Designing a nanobody against nuclear receptor 2C2-associated protein

The target was nuclear receptor 2C2-associated protein, possibly represented here by a single domain. Its binding site consisted mostly of loops, with a little helix and strand, and mixed aromatic side chains with acidic and other polar groups.

Target sequence: MSLIELHEPIIKVSSTYQRDVKNFGKQFMTDNDDETCWNSDQGSPQSILINFEENEVCPKTLICMFQGGFAGKECEIKGFINDTWETITEFYPEDSNNLQSFPLNMTEVCSKFKIIFKSSTDFYGRIIIYKLDLQE

Starting nanobody: EVQLVESGGGLVQPGGSLRLSCAASGRTDSIFVMGWFRQAPGQEREFVALIAVSSGYTDYSDSAKGRFTISRDNAKNTVYLQMNSLKPEDTGVYFCAAGPALRKGLDYWGQGTQVTVSS

The predicted pose of the binder on its target:
Amino acid sequence: MSLIELHEPIIKVSSTYQRDVKNFGKQFMTDNDDETCWNSDQGSPQSILINFEENEVCPKTLICMFQGGFAGKECEIKGFINDTWETITEFYPEDSNNLQSFPLNMTEVCSKFKIIFKSSTDFYGRIIIYKLDLQE
Amino acid sequence: EVQLVESGGGLVQPGGSLRLSCAASGRTDSIFVMGWFRQAPGQEREFVALIAVSSGYTDYSDSAKGRFTISRDNAKNTVYLQMNSLKPEDTGVYFCAAGPALRKGLDYWGQGTQVTVSS
Repeated sequence: MSLIELHEPIIKVSSTYQRDVKNFGKQFMTDNDDETCWNSDQGSPQSILINFEENEVCPKTLICMFQGGFAGKECEIKGFINDTWETITEFYPEDSNNLQSFPLNMTEVCSKFKIIFKSSTDFYGRIIIYKLDLQE
Repeated sequence: EVQLVESGGGLVQPGGSLRLSCAASGRTDSIFVMGWFRQAPGQEREFVALIAVSSGYTDYSDSAKGRFTISRDNAKNTVYLQMNSLKPEDTGVYFCAAGPALRKGLDYWGQGTQVTVSS
């Protein structure tokens, strides 16, 4: 079950290519349209903040579809637990256009998550994502 | 502001080879990916191959895998499609395209070059 579809959390990104949110903004990761995507600006790290507000959740799976050539390389997802950002899982996507699933090692609930792309398969650190989800 | 010009099409017998070229000019710093598509008369345009211009990542359609190779010469802003073991079903107009991401739709397209595979 998609926690993003169920709860419609607030999503923020570290950057958007040329600040052109109309064409490359964060909304294109969660609109259920495989032909739209978020394009970050250059530089590492890039990040996504997901805030479920009053809804505390325990996701079991992170779903991500990148544009190959602009995939996260060394990545982690953190949860805000006991007033600190704690690492839930480090993950290492394949450089691929395929939908990828990453099991999460999470046993508690929280309402805020941060996905950090410490590096990218793109030389300039850019990230392109067609689809992002957190599933229970 | 990006212009794409294809060349290298022609008539070839089944089992033969062709090398297509696509030269890019203009504001090429805005291009994230380049690729090849093909279209037979009366058919929808279909994906053939893609290259990410910075990293060199490549992807292929099922029909192209193992037979076609996409590559790029960064010094000349040129992308190539080496097509080997050609079959009659590979016949069509081959278009070079470039843009921000494959599935998002590509903003720039060449005029196309005809490839005909027949005995």

All structures and outcomes here were computed, so statements about binding describe the quality of a predicted interface and were never tested by experiment. Each mutant was made from, and compared with, the best design so far, called the parent sequence. Residues are numbered sequentially along each chain, without an antibody numbering scheme, and CDR1 to CDR3 are the nanobody's binding loops.

1. F32L changed a CDR1 phenylalanine that rested against the target's Tyr17, Phe70, Arg126 and Ile128. The mutant was a poorer predicted binder. Leucine reached only Phe70 and Arg126, suggesting that the broad ring covered this patch better in the starting design.

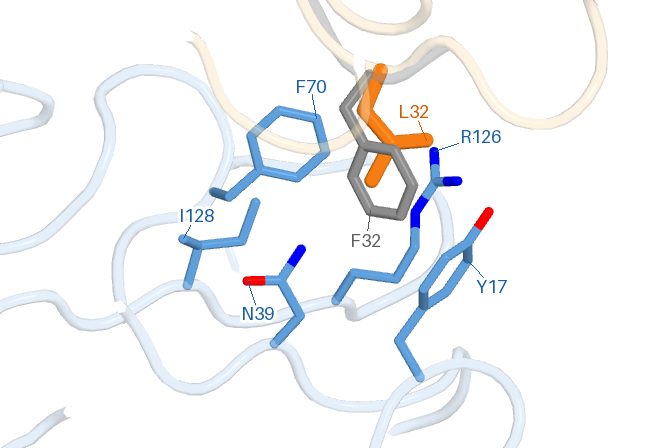
F32L is shown with the old side chain in gray, the new one in orange, and target residues including Tyr17, Phe70 and Arg126 in blue. These views use one predicted model apiece and draw its polar contacts as dashes; some don't hold up in repeat predictions, and the text doesn't count them.

2. G105Y put tyrosine in place of a CDR3 glycine that had no steady contact with the target. This was predicted to boost binding, and the mutant became the parent sequence. Tyr105 lay against the target's Asn23, Phe24, Thr36 and Cys37 and hydrogen-bonded to the backbone of Asn23 and Cys37. It probably helped by covering unused surface with a ring that also carried a polar hydroxyl.

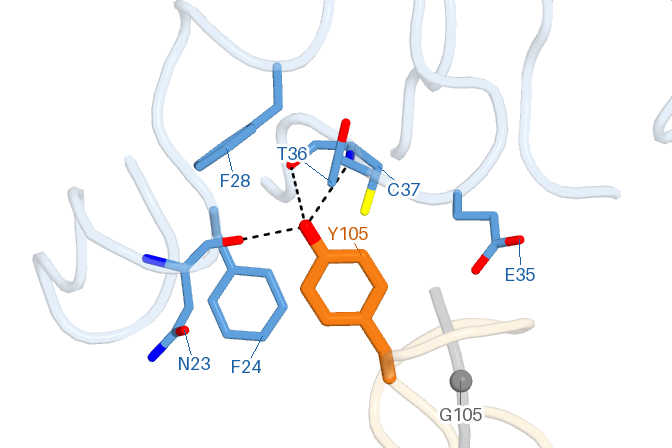
G105Y is shown with target residues Asn23, Phe24, Thr36 and Cys37.

3. D29Y, S30R and L102N came together. In CDR1, Asp29 and Ser30 only grazed the target's Tyr17, while Leu102 in CDR3 touched target Gln67 and made a backbone hydrogen bond to Tyr130. Predicted binding diminished sharply. None of the new residues found a firm partner, and both Leu102 contacts disappeared. That loss may have mattered, although the replacements were not tested separately.

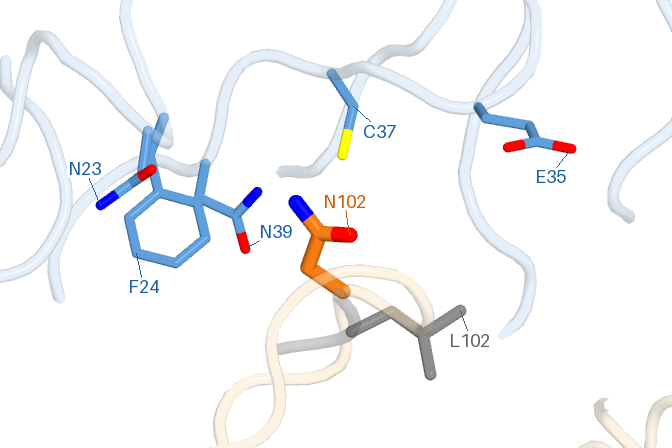
L102N is shown near target Glu35, Cys37 and Asn39, with the old binder laid onto the new pose.

4. A101G removed the methyl group from a CDR3 alanine that lightly touched the target's Cys37 and Tyr130. The replacement was expected to hurt a great deal. Glycine made no steady contact, and its neighbours Pro100 and Leu102 lost their backbone hydrogen bonds to target Asn39 and Tyr130, respectively. Between these particular neighbours, added flexibility may have unsettled the loop.

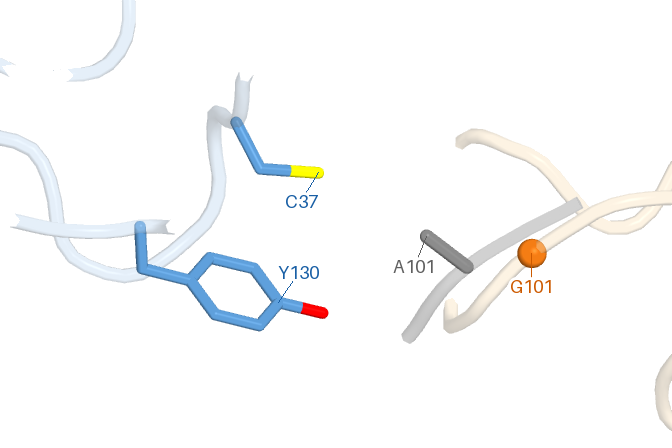
A101G is shown beside target residues Cys37 and Tyr130.

5. F32L, L102G and Y105F altered the nanobody's contacts with the target's Tyr17 patch, Gln67 and Tyr130, and the surface around Asn23, respectively. The result was a much poorer predicted binder. Leu32 missed target Tyr17, and Gly102 kept the backbone bond to target Tyr130 but lost Gln67. Phe105 retained most of the ring contacts without tyrosine's hydrogen bonds, so the missing hydroxyl was one plausible contributor.

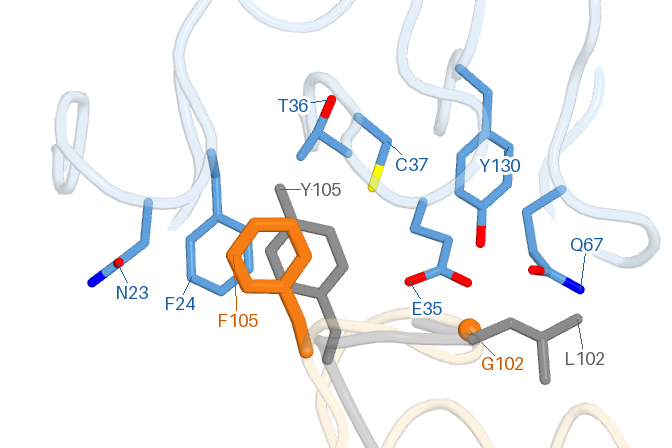
Y105F and L102G are shown with target residues including Asn23, Cys37, Gln67 and Tyr130.

6. S55Q, Y57N and Y105K spanned CDR2 and CDR3. Ser55 had brushed the target's Gly69 and Thr121, Tyr57 had covered its Gly68, Gly69, Asp95 and Ser96, and Tyr105 had sat by its Asn23 and Phe24. The combination was predicted to diminish binding greatly. The nanobody could not be placed with confidence, perhaps because flexible polar side chains were poor substitutes for the tyrosine rings.

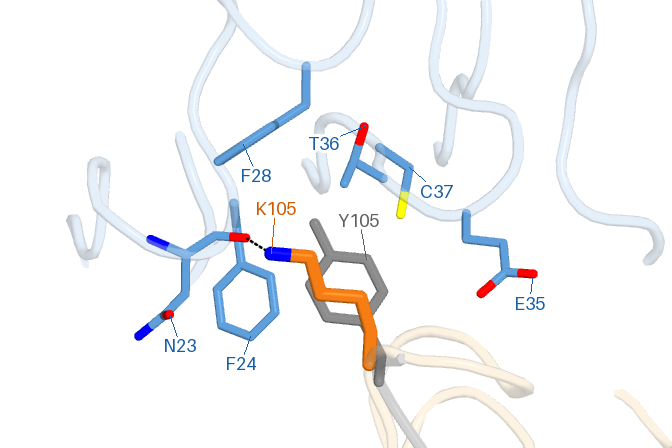
Y105K is shown with target residues Asn23, Phe24, Thr36 and Cys37.

7. A52S, Y57T and Y105D replaced the same tyrosines along with CDR2's Ala52, which lay at the edge of target Gly68, Gly69 and Phe70. This mutant was a far poorer predicted binder, and its position on the target was uncertain. Lost aromatic surface was again a possible cause, as was a new negative charge near the target's Glu35.

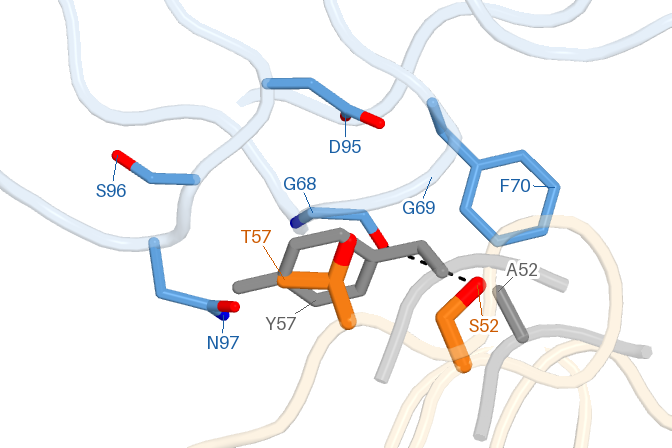
Y57T and A52S are shown with target residues Gly68 to Phe70 and Asp95 to Asn97.

8. S55N, A101G and L102G changed the lightly engaged Ser55 and Ala101, plus Leu102, which touched target Gln67 and Tyr130. Together they were predicted to boost binding, and all entered the parent sequence. Asn55 hydrogen-bonded to the target's Asp95 and Thr121 backbone and lay against Phe123, while the glycines made only faint contacts. The nanobody's Val33 and Ala52 also settled against target Phe70. Asparagine's longer reach, a reshaped CDR3, or both could explain why A101G was accommodated here after faring badly alone.

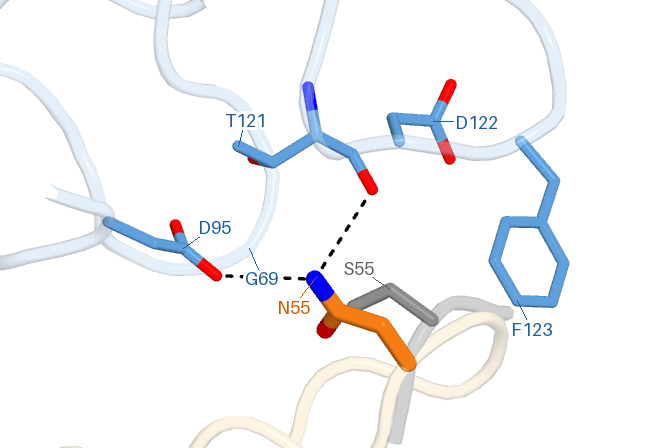
S55N is shown with target residues Asp95, Thr121 and Phe123.

9. F32L was tried on the new parent sequence, where Phe32 touched target Tyr17, Gln42, Phe70 and Arg126. Predicted binding was essentially unchanged, and phenylalanine stayed. Leucine kept only Phe70, but the nanobody's Ser54 gained contacts with target Gly69 and Phe70. That adjustment may have offset the smaller side chain in this background.

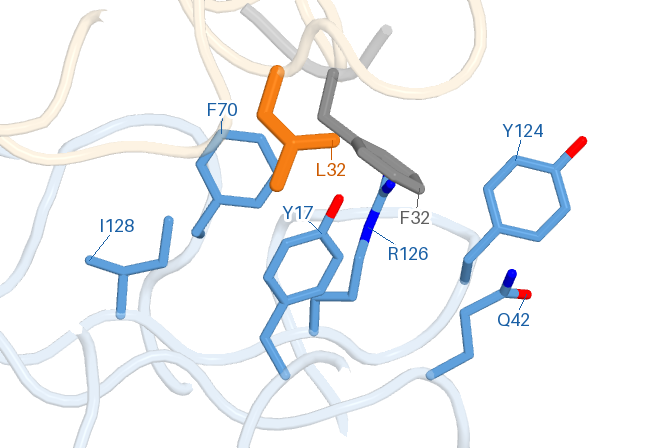
F32L is shown with target residues Tyr17, Gln42, Phe70 and Arg126.

10. F32N, S54M and P100E affected every binding loop. Besides Phe32's patch, they involved Ser54's contacts with target Asp122 and Phe123, and Pro100's with target Tyr17, Phe24 and Arg126. The set was expected to hurt severely, and no reliable arrangement of the complex emerged. Putting polar and charged groups against aromatic surface may have contributed.

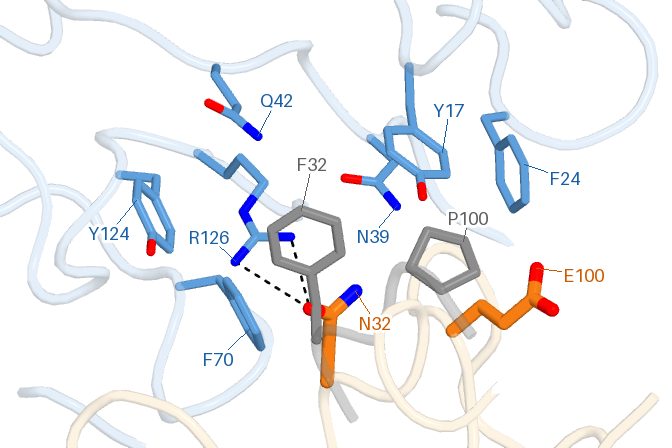
F32N and P100E are shown with target residues Tyr17, Phe24, Phe70 and Arg126.

11. P100G removed the CDR3 proline that leaned on target Tyr17 and Phe24 and hydrogen-bonded through its backbone to Arg126. The mutant was a better predicted binder and became the parent sequence. Gly100 itself made little contact, but the nanobody's Lys104 gained a salt bridge to target Asp33, a backbone hydrogen bond with Glu35 and contact with Thr36. The run of glycines probably let CDR3 bend toward this acidic loop.

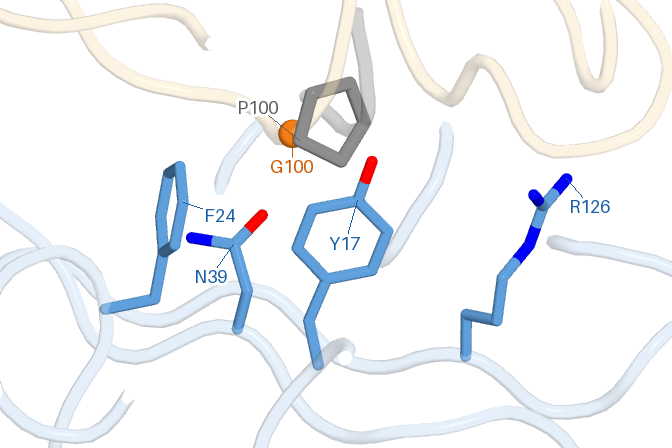
P100G is shown with target residues Tyr17, Phe24, Asn39 and Arg126.

12. S54T added a methyl group to a CDR2 serine that now only skimmed target Gly69 and Asp122. It was expected neither to help nor to hurt, and was not kept. Threonine hydrogen-bonded to Asp122 and touched target Tyr124, while the nanobody's Asp107 lost its packing against target Tyr17. The gains and loss may have cancelled out.

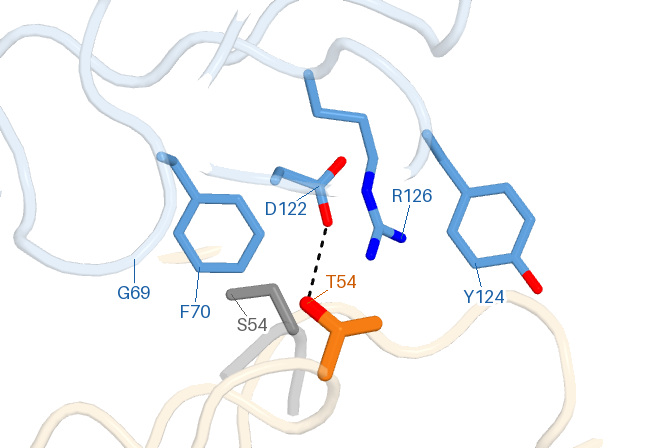
S54T is shown with target residues Gly69, Asp122 and Tyr124.

13. F32V, Y57L and K104T replaced well-connected residues. Phe32 met target Tyr17, Phe70 and Arg126, Tyr57 met target Gly68, Ser96 and Asn97, and Lys104 paired with target Asp33. Predicted binding diminished steeply, leaving no trustworthy model of the new contacts. The lost rings and the lost positive charge were all plausible causes.

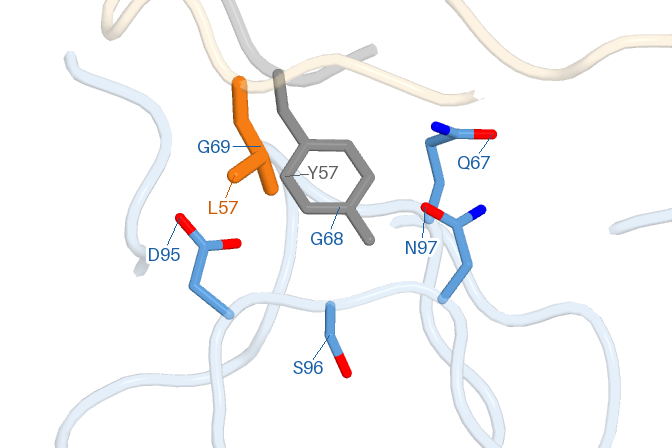
Y57L is shown with target residues Gly68, Ser96 and Asn97.

14. G100N, R103E and Y105L all fell in CDR3. Gly100 had made only glancing contacts, Arg103 had lain against target Glu35 and Tyr130, and Tyr105 against target Asn23 and Phe24. This was a much poorer predicted binder, with no dependable placement on the target. Repulsion between the new glutamate and the target's acidic loop was a reasonable suspect, though its effect was not isolated.

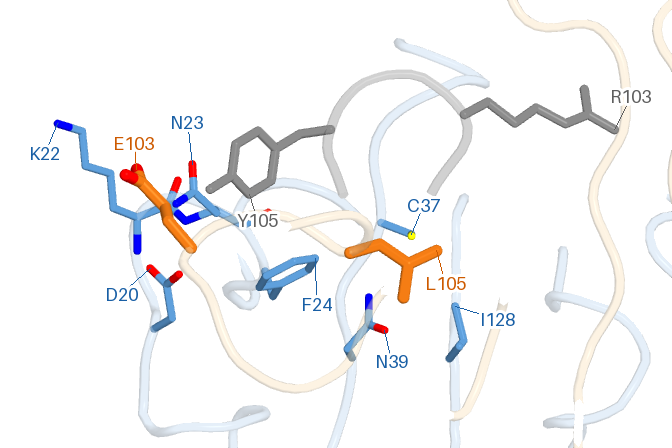
Y105L and R103E are shown near target Asn23, Phe24 and Cys37, with the mutant laid onto the earlier design's pose.

15. G102P put proline at a CDR3 position that brushed target Glu35, Cys37 and Tyr130. It was expected to hurt binding substantially. Proline fitted against Cys37 and Tyr130, but the nanobody's Gly101 lost its backbone hydrogen bond to target Asn39, and Arg103 stopped packing against target Glu35 and Tyr130. The rigid ring apparently made its own contacts at its neighbours' expense.

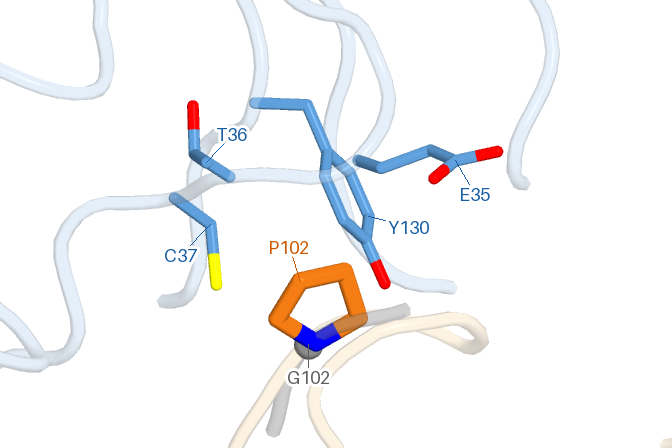
G102P is shown with target residues Glu35, Thr36, Cys37 and Tyr130.

16. F32Y, S54E and G100R enlarged Phe32, on the target's Tyr17 and Phe70 patch, and the weakly engaged Ser54 and Gly100. The combination was predicted to diminish binding greatly. Tyr32 added target Ile128, Glu54 reached target Tyr124, and Arg100 lay on target Tyr17 and Phe24. However, Gly101 lost its bond to target Asn39 and Arg103 its contact with target Tyr130, hinting that CDR3 had been displaced.

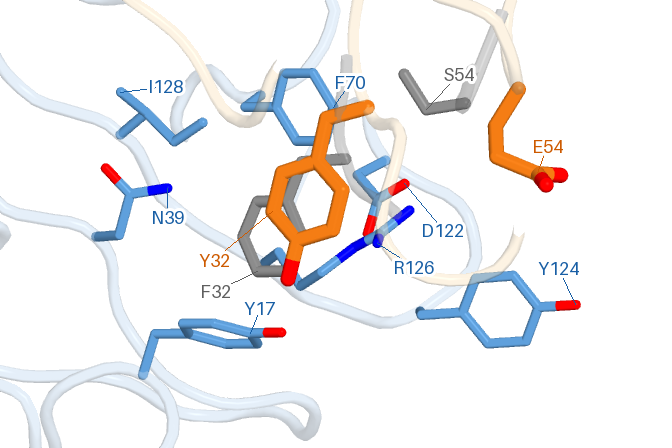
F32Y and S54E are shown with target residues Tyr17, Phe70, Tyr124 and Ile128.

17. G100E changed only the CDR3 glycine that grazed target Tyr17, Phe24 and Asn39. The mutant was a far poorer predicted binder. Glutamate touched Tyr17 and Phe24 and made a backbone hydrogen bond to target Arg126, much as proline had. Gly101 again lost its bond to Asn39, and Arg103 its packing against target Glu35 and Tyr130. A side chain here probably interfered with the loop shape that glycine allowed.

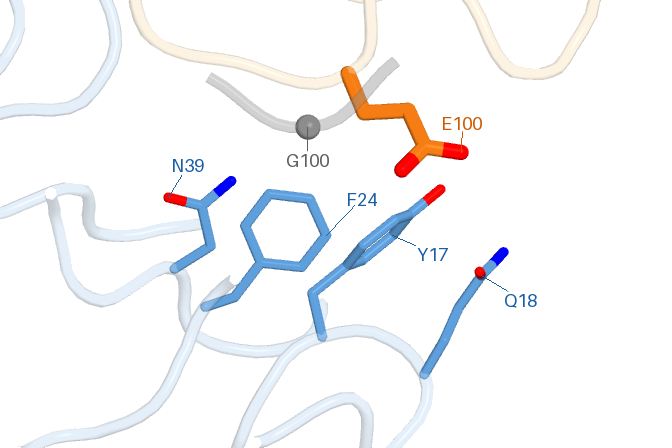
G100E is shown with target residues Tyr17, Gln18, Phe24 and Asn39.

The best design overall was mutant 11, which carried S55N, P100G, A101G, L102G and G105Y. It was a far better predicted binder than the starting nanobody, and its interface was modelled with confidence.

Final sequence: EVQLVESGGGLVQPGGSLRLSCAASGRTDSIFVMGWFRQAPGQEREFVALIAVSNGYTDYSDSAKGRFTISRDNAKNTVYLQMNSLKPEDTGVYFCAAGGGGRKYLDYWGQGTQVTVSS

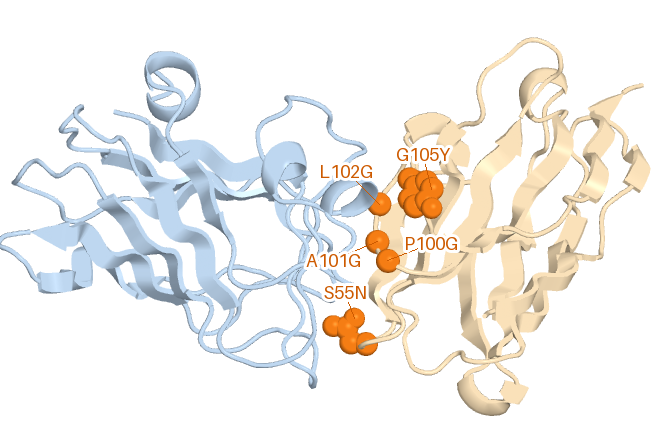
The whole final complex is shown with the target in pale blue, the nanobody in pale orange, and side chains that differ from the start as orange spheres.

The predictions favored aromatic side chains at separate patches of this target. Nanobody Phe32 covered target Tyr17, Phe70 and Arg126, although leucine did about as well in one background. Tyr105 covered target Asn23 and Phe24, and its advantage over glycine was seen in isolation. Tyr57 lay on target Gly68 and Ser96, but was only ever replaced alongside other residues, so its individual importance was less certain.

Around those rings, the favored design supplied matching polar groups. Asn55 and Asp59 hydrogen-bonded to the target's Asp95 and Asn97, respectively. Positively charged Arg103 and Lys104 met the acidic target loop containing Asp33 and Glu35, using backbone as well as side chains.

The predictions also favored glycines at nanobody positions 100 to 102, which seemed to let CDR3 reach that loop while bonding to target Asn39. This preference depended on context, since glycine at 101 alone was expected to hurt. The changes to avoid were glutamate at 100, proline at 102, and combinations that stripped away the aromatic rings or positive charges. In this CDR3, a residue's extra contacts did not improve predicted binding when its neighbours lost theirs.